# Tuning an antibody Fv against an actinomycete helix-turn-helix protein

Target, a helix-turn-helix protein from Actinomycetes (possibly one domain of it): MPPKKLPDQRTRVRRLKTPEVSELTGIPQSTLRWWRHEDRGPESYVLEGSVVYDEDKVLAWVDAQKAASVRGGVR

Starting Fv, with heavy (HC) and light (LC) chains each numbered sequentially: VH: QVQLVQSGAEVKKPGSSVKVSCKASGGTFRIQAISWVRQAPGQGLEWMGGIMPYYGTINYAQKFQGRVTITADESTSTAYMELSSLRSEDTAVYYCARSPLLEPELFFIWGQGTMVTVSS VL: DIQMTQSPSTLSASVGDRVTITCRASRDISDALAWYQQKPGKAPKLLIYLASYLQSGVPSRFSGSGSGTEFTLTISSLQPDDFATYYCQQFNPNTPATFGGGTKVEIK

Co-folded model of the target and the binder:
């Protein structure tokens, strides 16, 4: 019986903790924690007692911020 | 976390070129913004340019436009800076640094530096 | 380009002293200012960004303040590990990054 071909089940999404999100985005850690408290900012959730962010969701959030703020030029 | 390891010191003659490498470990390389900053002996810090592979952008400081080329190789997680037509005043330590995506000229993490000496 | 003027260029201090370093931008940069520490033979290390946010792992005796054109870095009680050169740097959007000339903090 040939092995069942599964979807790639390894987490293709890298999970980041708040310091890593701060390093990736430039948003201060205290701001990220405050935004989570206010239910805004990049998507986050609790995994094994820690707040985590999926890297692809953080990137989508960054892309949305840049798109919303563009005013006729880029660096 | 993310670490940046640069190629070793180089001694060059005037008129030649140098290519410095900056290997990133940790994190996803394609989304890392890498800049190059140099420091002449006894002097301050000077931004040269940077690359953001995620956005497909490269920026150069006007002073170095035409002499500097910045590239990235995702397969080896390595950024490169090549400076051509070297002069003695190009003698400096060359740093790579990682920036956040929203602040590409803010330098969170630095490589160890590469000394380039230009002498005849 | 935005010029960054740092003062003093050299500062002699003793362990336990309160140290203040100033940085002036030639134009309004809002809060787009960083402070770096550099020891001889070493790469710079980020201390503070967005004028007042302490980078992870940096001791709480470091603080930054200011906005617009005037900025300060304060070390509340100088420690032996703090003898170094300090640079301010602007990262205002749509302008090339520029650094102050540095402040060398020396043991008295």
């Amino acid at each position: 019986m040939p092995p069942k071909k599964l979807p790639d089940q390894r987490t293709r999404v890298r999970r980041l903790k708040t310091p890593e999100v701060s390093e990736l985005t430039g948003i201060p850690q205290s701001t990220l924690r405050w935004w989570r408290h206010e239910d805004r900012g990049p998507e986050s959730y609790v995994l094994e007692g820690s707040v985590v962010y999926d890297e692809d969701k953080v990137l989508a959030w960054v892309d949305a911020q840049k798109a919303a703020s563009v005013r006729g030029g880029v660096r | 976390q993310v670490q940046l390891v640069q190629s070793g010191a180089e001694v060059k003659k005037p008129g030649s070129s140098v290519k410095v490498s900056c290997k990133a470990s940790g994190g996803t390389f394609r989304i890392q913004a890498i800049s190059w900053v140099r420091q002449a002996p006894g002097q301050g810090l000077e931004w040269m340019g940077g690359i953001m592979p995620y956005y497909g952008t490269i920026n150069y400081a006007q002073k170095f436009q035409g002499r500097v080329t910045i590239t990235a190789d995702e397969s080896t997680s390595t950024a490169y800076m090549e400076l051509s037509s070297l002069r003695s005043e190009d003698t400096a330590v060359y740093y790579c640094a990682r920036s956040p995506l929203l602040e590409p000229e803010l330098f969170f993490i630095w490589g160890q530096g590469t000394m380039v000496t230009v002498s005849s | 380009d935005i010029q960054m003027t740092q003062s003093p260029s050299t500062l002699s201090a003793s362990v336990g002293d309160r140290v203040t370093i100033t940085c002036r931008a030639s134009r309004d940069i809002s809060d787009a200012l960083a402070w770096y520490q550099q020891k001889p033979g070493k790469a710079p290390k980020l201390l503070i960004y967005l004028a007042s946010y302490l980078q992870s792992g940096v001791p709480s005796r470091f603080s930054g303040s200011g906005s617009g054109t005037e900025f300060t870095l304060t070390i509340s009680s100088l420690q032996p590990d703090d003898f170094a050169t300090y640079y301010c740097q602007q990262f205002n959007p749509n302008t090339p990054a520029t650094f102050g000339g540095g402040t060398k903090v020396e043991i008295k």

All structures and binding effects described here come from computational prediction, not from bench experiments.

## Candidate 1

The substitutions are HC L102→Q/HC I109→N/LC L50→V. In CDR-H3, L102 forms a backbone hydrogen bond with target T25 and rests against T25, I27, V62 and K66. HC I109 touches target E23, and LC L50 touches target P28.

Predicted binding is sharply reduced, and the model cannot place the Fv reliably. A polar amide probably suits the largely nonpolar site around HC 102 poorly, though all three changes could contribute.

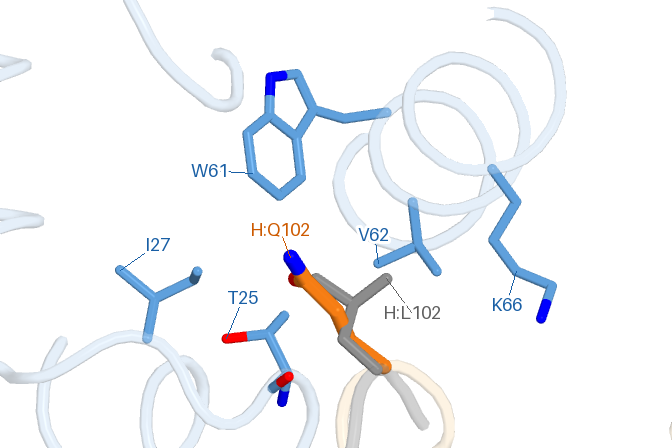
HC L102→Q is overlaid on the parent pose near target T25, I27 and V62, with the old side chain gray, the new one orange and target residues blue. Dashes in these pictures mark polar contacts in a single prediction; the description keeps to bonds found in a majority of the models.

## Candidate 2

Next is HC I31→L/HC Y55→F/LC Y53→N. HC I31, in CDR-H1, contacts target L24, E55 and L59. HC Y55, in CDR-H2, hydrogen-bonds to target D63 and leans on K66, while LC Y53 meets target P28.

Predicted binding is essentially unchanged, so the parent sequence stays. HC L31 keeps target L24 and L59, HC F55 keeps K66, and LC N53 still reaches P28. The bond from HC 55 to target D63 disappears with the hydroxyl, suggesting that it is dispensable or offset by other changes.

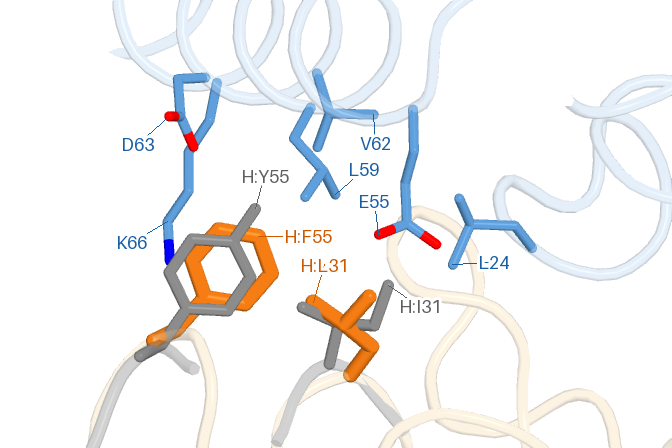
HC I31→L/HC Y55→F with target L24, L59, D63 and K66.

## Candidate 3

In HC I31→E/HC E103→S/LC T95→K, the main contact residue replaced is I31, beside target L24, E55 and L59. HC E103 only grazes target T25, and LC T95 has no lasting contact.

The modelled interface deteriorates badly, leaving no dependable binding mode. A carboxylate between two leucines and a glutamate is a plausible cause, but it is not tested alone.

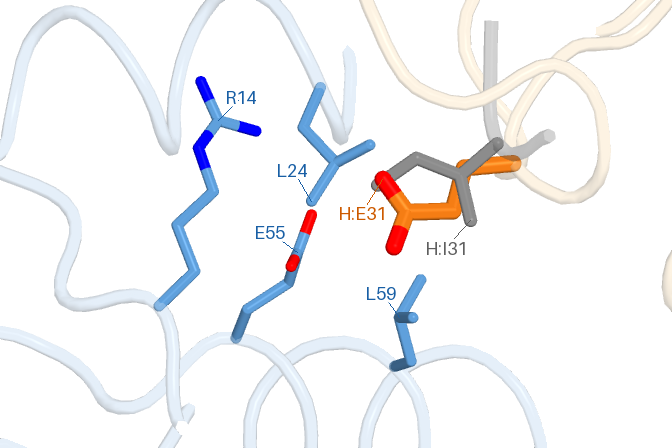
HC I31→E near target L24, E55 and L59.

## Candidate 4

LC N94→G removes a CDR-L3 side chain that makes no consistent contact with the target.

There is no real change in predicted binding, and the substitution is not kept. Glycine makes no contact either. The salt bridge from HC R98 to target E23 drops out, apparently at little cost.

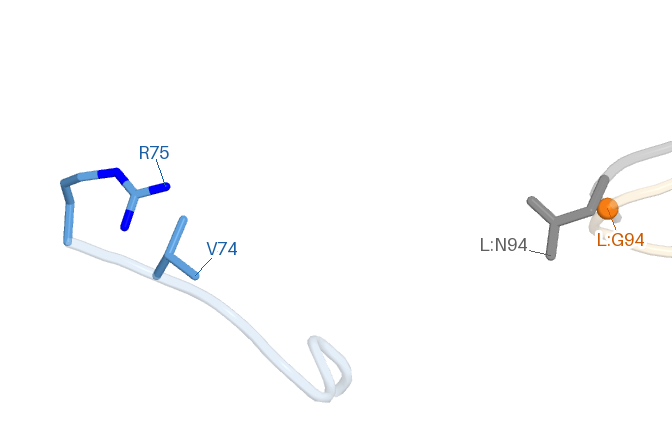
LC N94→G with target V74 and R75.

## Candidate 5

This one combines HC Y55→R/HC N59→F/LC T95→S. Only Y55 engages the target, through D63 and K66.

Predicted binding is reduced. HC R55 forms a salt bridge with target D63 but loses K66, and HC T28 loses its hydrogen bond to target E55. The other two new residues stay out of contact. An aromatic ring may suit the aliphatic stem of target K66 better than another positive charge does.

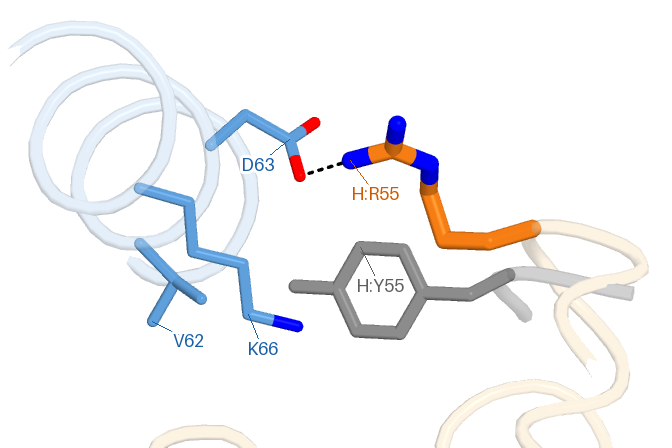
HC Y55→R beside target V62, D63 and K66.

## Candidate 6

HC I31→F/HC Y54→L/LC Y53→L alters three contact residues. HC I31 sits by target L24, E55 and L59, HC Y54 covers L59 and hydrogen-bonds to D63, and LC Y53 lies against P28.

The modelled interface deteriorates so far that the docking is uncertain. Phenylalanine may crowd HC 31, and leucine at HC 54 cannot donate a side-chain hydrogen bond, but the effects cannot be separated.

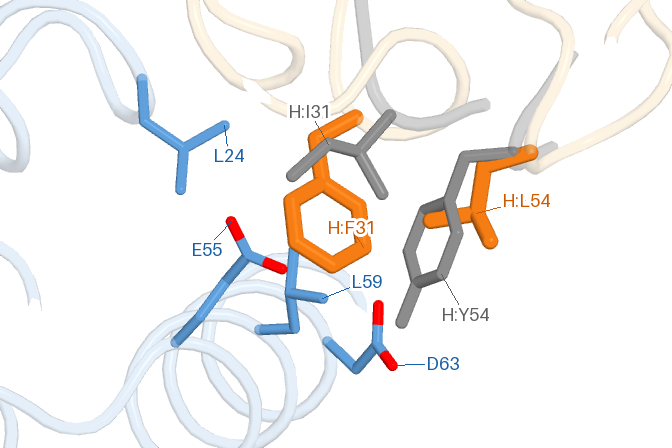
HC I31→F/HC Y54→L overlaid on the parent pose, with target L24, E55, L59 and D63.

## Candidate 7

HC I31→M is a single change at the position touching target L24, E55 and L59.

The result is reduced predicted binding. Methionine retains only target L59, and HC L101 loses its contact with target V62. Since leucine at HC 31 keeps both target leucines, a compact, branched side chain probably fits better than a long, flexible one.

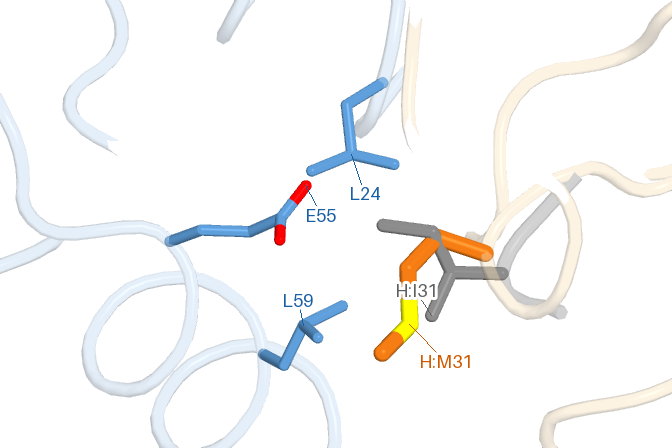
HC I31→M with target L24, E55 and L59.

## Candidate 8

Here the set is HC G27→A/HC P100→R/LC Y53→F/LC N94→G. HC P100 lies against target T25 and G26, HC G27 skims R14, LC Y53 contacts P28, and LC N94 is clear of the target.

Predicted binding is greatly reduced, with no trustworthy pose. Replacing a rigid proline with a long, charged residue could disturb CDR-H3, although that is only one possible cause.

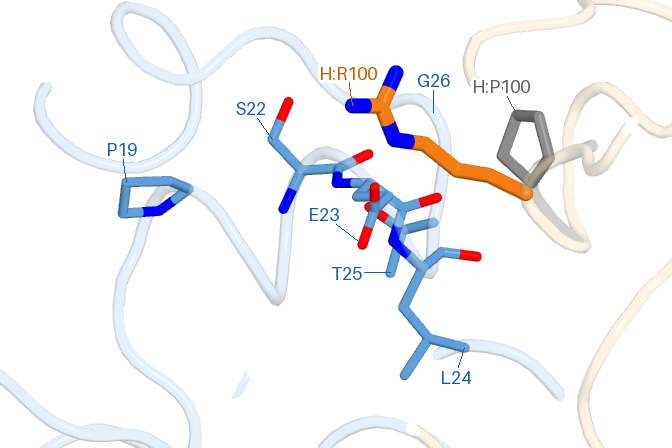
HC P100→R overlaid on the parent pose, near target E23, T25 and G26.

## Candidate 9

HC F108→Y adds a hydroxyl to a CDR-H3 ring that rests on target E23.

The modelled interface deteriorates. Tyrosine still touches target E23, but HC R98 and I109 lose their contacts with it. The hydroxyl may unsettle this corner, though the lost R98 salt bridge is an incomplete explanation, since candidate 4 tolerates that loss.

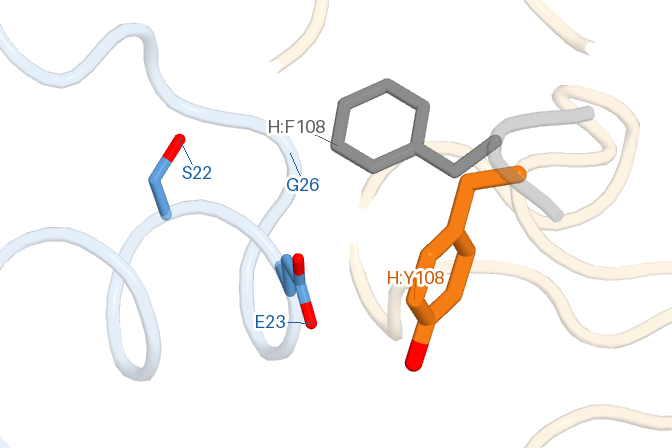
HC F108→Y near target S22, E23 and G26.

## Candidate 10

The substitutions are HC N59→D/HC L101→P/LC N94→D/LC T95→S. Of these positions, only L101 contacts the target, pairing backbones with L24 and nestling against L24 and V62.

A large reduction in predicted binding follows, and the model settles on no clear arrangement. Proline lacks a backbone NH and restricts loop geometry, so it could break that pairing. The two added negative charges may matter too.

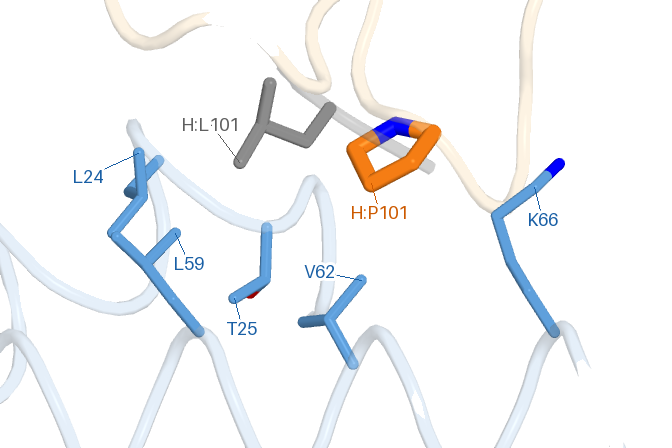
HC L101→P with target L24, T25 and V62.

## Candidate 11

HC E103→Y replaces a CDR-H3 glutamate that only brushes target T25.

Predicted binding is improved, and this becomes the parent sequence. HC Y103 lies against target G26, which HC F108 now also touches, while HC R98 loses its salt bridge to target E23. Glycine leaves the backbone exposed, so a flat ring probably covers it better than a carboxylate can.

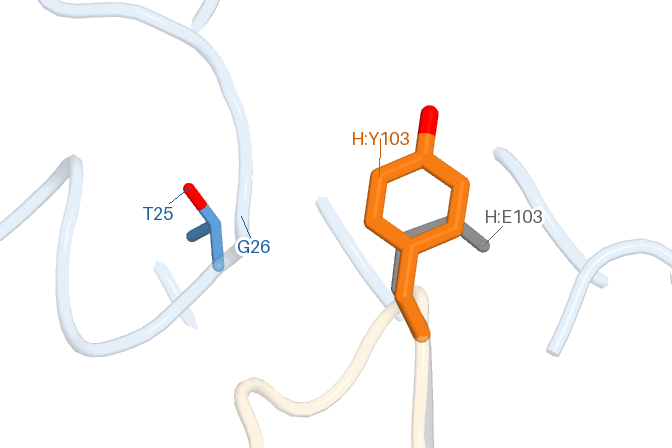
HC E103→Y beside target T25 and G26.

## Candidate 12

Next comes HC G27→E/HC P100→Y/LC S56→E/LC N92→F. HC P100 contacts target T25 and G26. HC G27 and LC S56 have only glancing contacts, with target R14 and Q29 respectively, and LC N92 has none.

The modelled interface deteriorates severely. Yet HC E27 forms a salt bridge with target R14, and HC Y100 reaches E23 as well as T25 and G26. Meanwhile HC F108 loses target G26 and LC Y49 loses P28. The contacts alone do not explain so large a drop, but candidate 8 also replaces HC G27 and P100, so either may help hold a loop in shape.

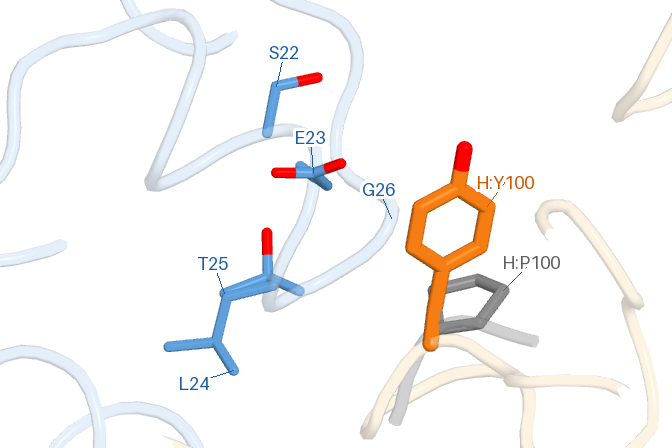
HC P100→Y with target E23, T25 and G26.

## Candidate 13

This candidate carries HC I31→L/HC Q32→Y/HC Y55→W/HC F108→R. I31 touches target L24, E55 and L59, while Q32 has no stable contact. Y55 engages target D63 and K66, and F108 meets E23 and G26.

The modelled interface improves, and all four substitutions enter the parent sequence. The pose shifts, with HC L31 on target L24 and L59, HC Y32 on L24, and HC W55 on V62 and K66. HC R108 forms a salt bridge with target E23 and hydrogen-bonds to the backbone of S22 and E23. Wider nonpolar coverage and the new polar bonds could both help, and no single change can be credited.

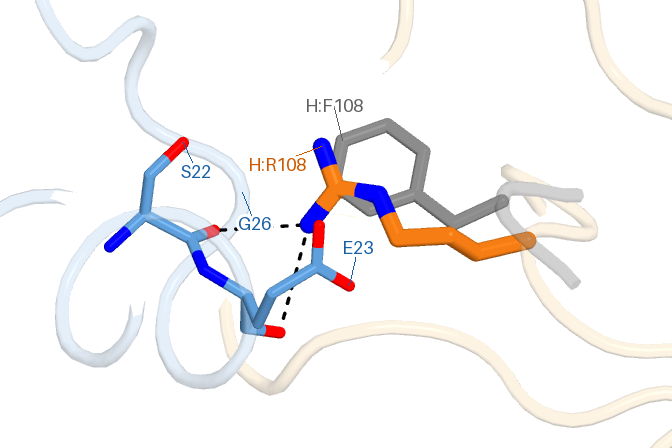
HC F108→R near target S22, E23 and G26.

## Candidate 14

HC Y54→W/HC L101→M/HC R108→M changes three contact residues. Y54 engages target L59 and D63, L101 pairs with the L24 backbone and touches V62, and R108 bonds to S22 and E23.

Predicted binding is again improved, giving a new parent sequence. HC W54 keeps target L59 and the D63 hydrogen bond. HC M101 preserves the backbone pairing and spans target L24, L59 and V62. HC W55 gains a bond to target D63, and HC L102 reaches W61. HC M108 makes no lasting contact, so the arginine's bonds are not essential here. Fuller packing of the hydrophobic patch is the likely gain, though the substitutions are not tested separately.

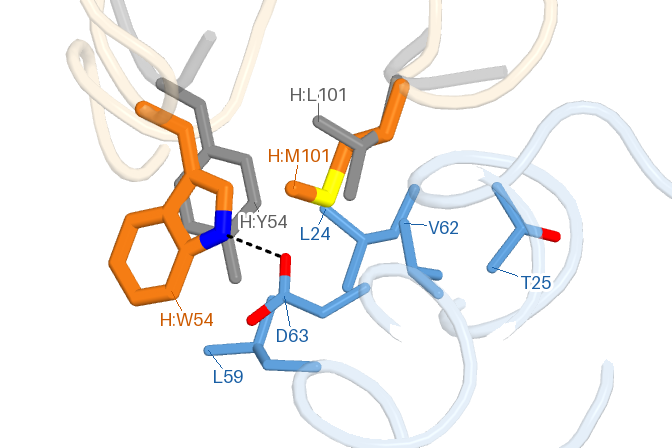
HC L101→M/HC Y54→W with target L24, L59, V62 and D63.

## Candidate 15

HC Y32→W enlarges the CDR-H1 ring resting on target L24.

Predicted binding is reduced, so tyrosine stays. Tryptophan keeps target L24 and adds E23, so lost contact does not account for the result. The indole may simply be too bulky here.

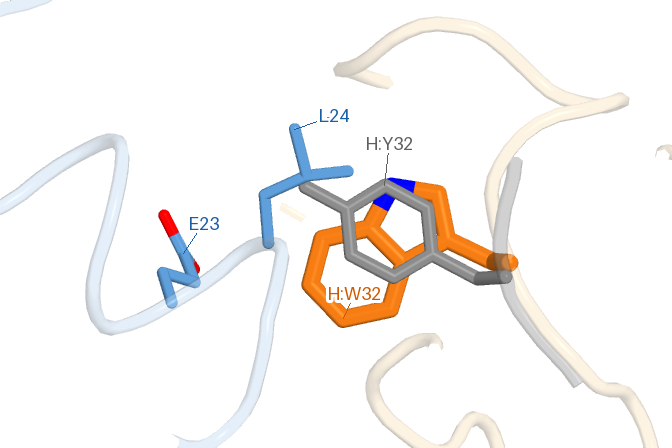
HC Y32→W beside target E23 and L24.

## Candidate 16

HC L102→A trims a residue that pairs with the target T25 backbone and fits among T25, I27, W61 and V62.

The modelled interface deteriorates dramatically. Alanine keeps the backbone hydrogen bond but loses all the packing. This single change strongly suggests that the leucine side chain is a hydrophobic anchor, consistent with candidate 1.

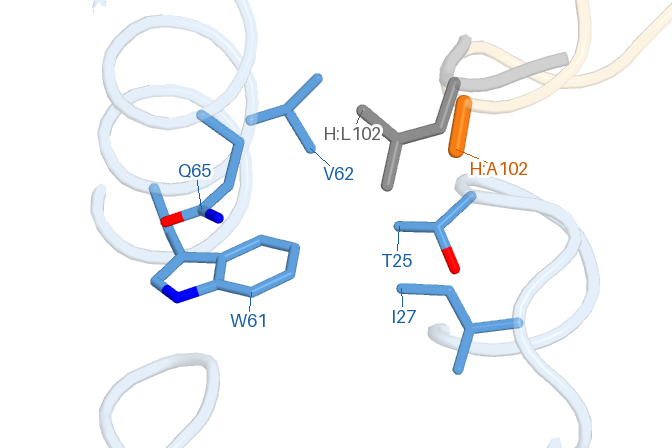
HC L102→A with target T25, I27, W61 and V62.

## Candidate 17

The set here is HC Y32→V/HC R98→W/HC M101→F/LC Y53→F. HC Y32 touches target L24, and HC R98 has a salt bridge to E23 in this parent. HC M101 pairs with target L24 and spans L24, L59 and V62, while LC Y53 meets P28.

Predicted binding is heavily reduced, and no convincing complex emerges. Two bulky rings could crowd CDR-H3 while valine leaves a gap at HC 32, but the cause is unresolved.

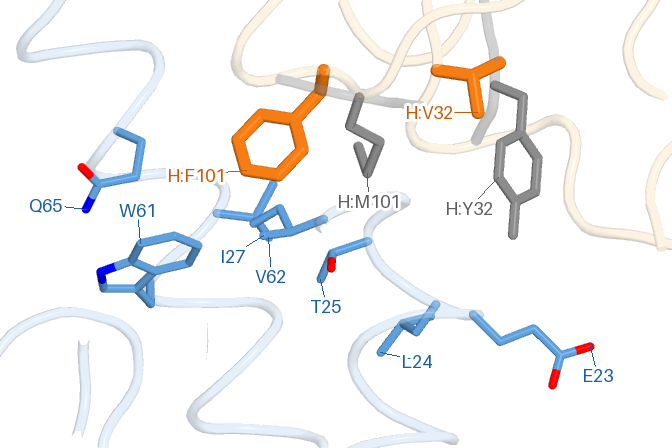
HC M101→F/HC Y32→V near target E23, L24 and V62.

## What the target wants

The best design overall is candidate 14: VH: QVQLVQSGAEVKKPGSSVKVSCKASGGTFRLYAISWVRQAPGQGLEWMGGIMPWWGTINYAQKFQGRVTITADESTSTAYMELSSLRSEDTAVYYCARSPMLYPELFMIWGQGTMVTVSS VL: DIQMTQSPSTLSASVGDRVTITCRASRDISDALAWYQQKPGKAPKLLIYLASYLQSGVPSRFSGSGSGTEFTLTISSLQPDDFATYYCQQFNPNTPATFGGGTKVEIK

Relative to the start, it carries HC I31→L/Q32→Y/Y54→W/Y55→W/L101→M/E103→Y/F108→M and an unchanged LC. Its predicted binding is greatly improved, and the interface is modelled with confidence.

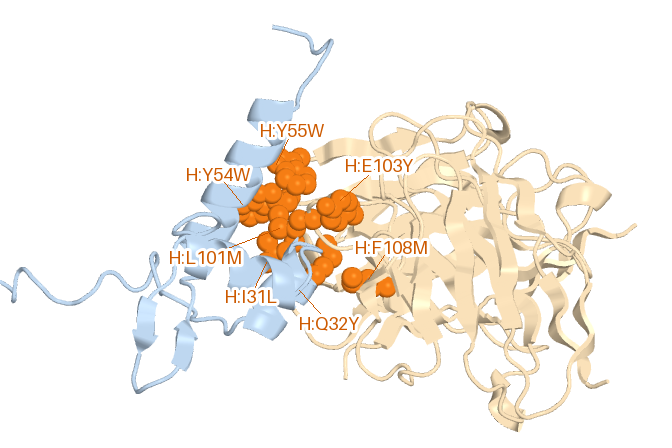
The final complex, with the target pale blue, the Fv pale orange and side chains that differ from the start as orange spheres.

The predictions favor a CDR-H3 that pairs backbones with target L24 and T25 while filling the neighboring hydrophobic surface. That means leucine at HC 102 against target I27, W61 and V62, and a flexible nonpolar residue such as methionine at HC 101. Around these, they favor a branched aliphatic at HC 31 and tyrosine at HC 32 over target L24, with HC P100 and Y103 covering target G26.

At HC 54 and 55, the preferred residues are aromatics that can cover target L59, V62 and K66 while hydrogen-bonding to D63. LC Y49, L50 and Y53 remain around target P28, and HC R98 pairs with target E23, although that salt bridge comes and goes.

The clearest things to avoid are alanine at HC 102, methionine at HC 31, tryptophan at HC 32 and tyrosine at HC 108. Replacing HC P100, putting proline at HC 101 or burying a charge at HC 31 also looks risky, on evidence from combinations only. Across these models, well-fitted nonpolar packing is a better guide than added salt bridges.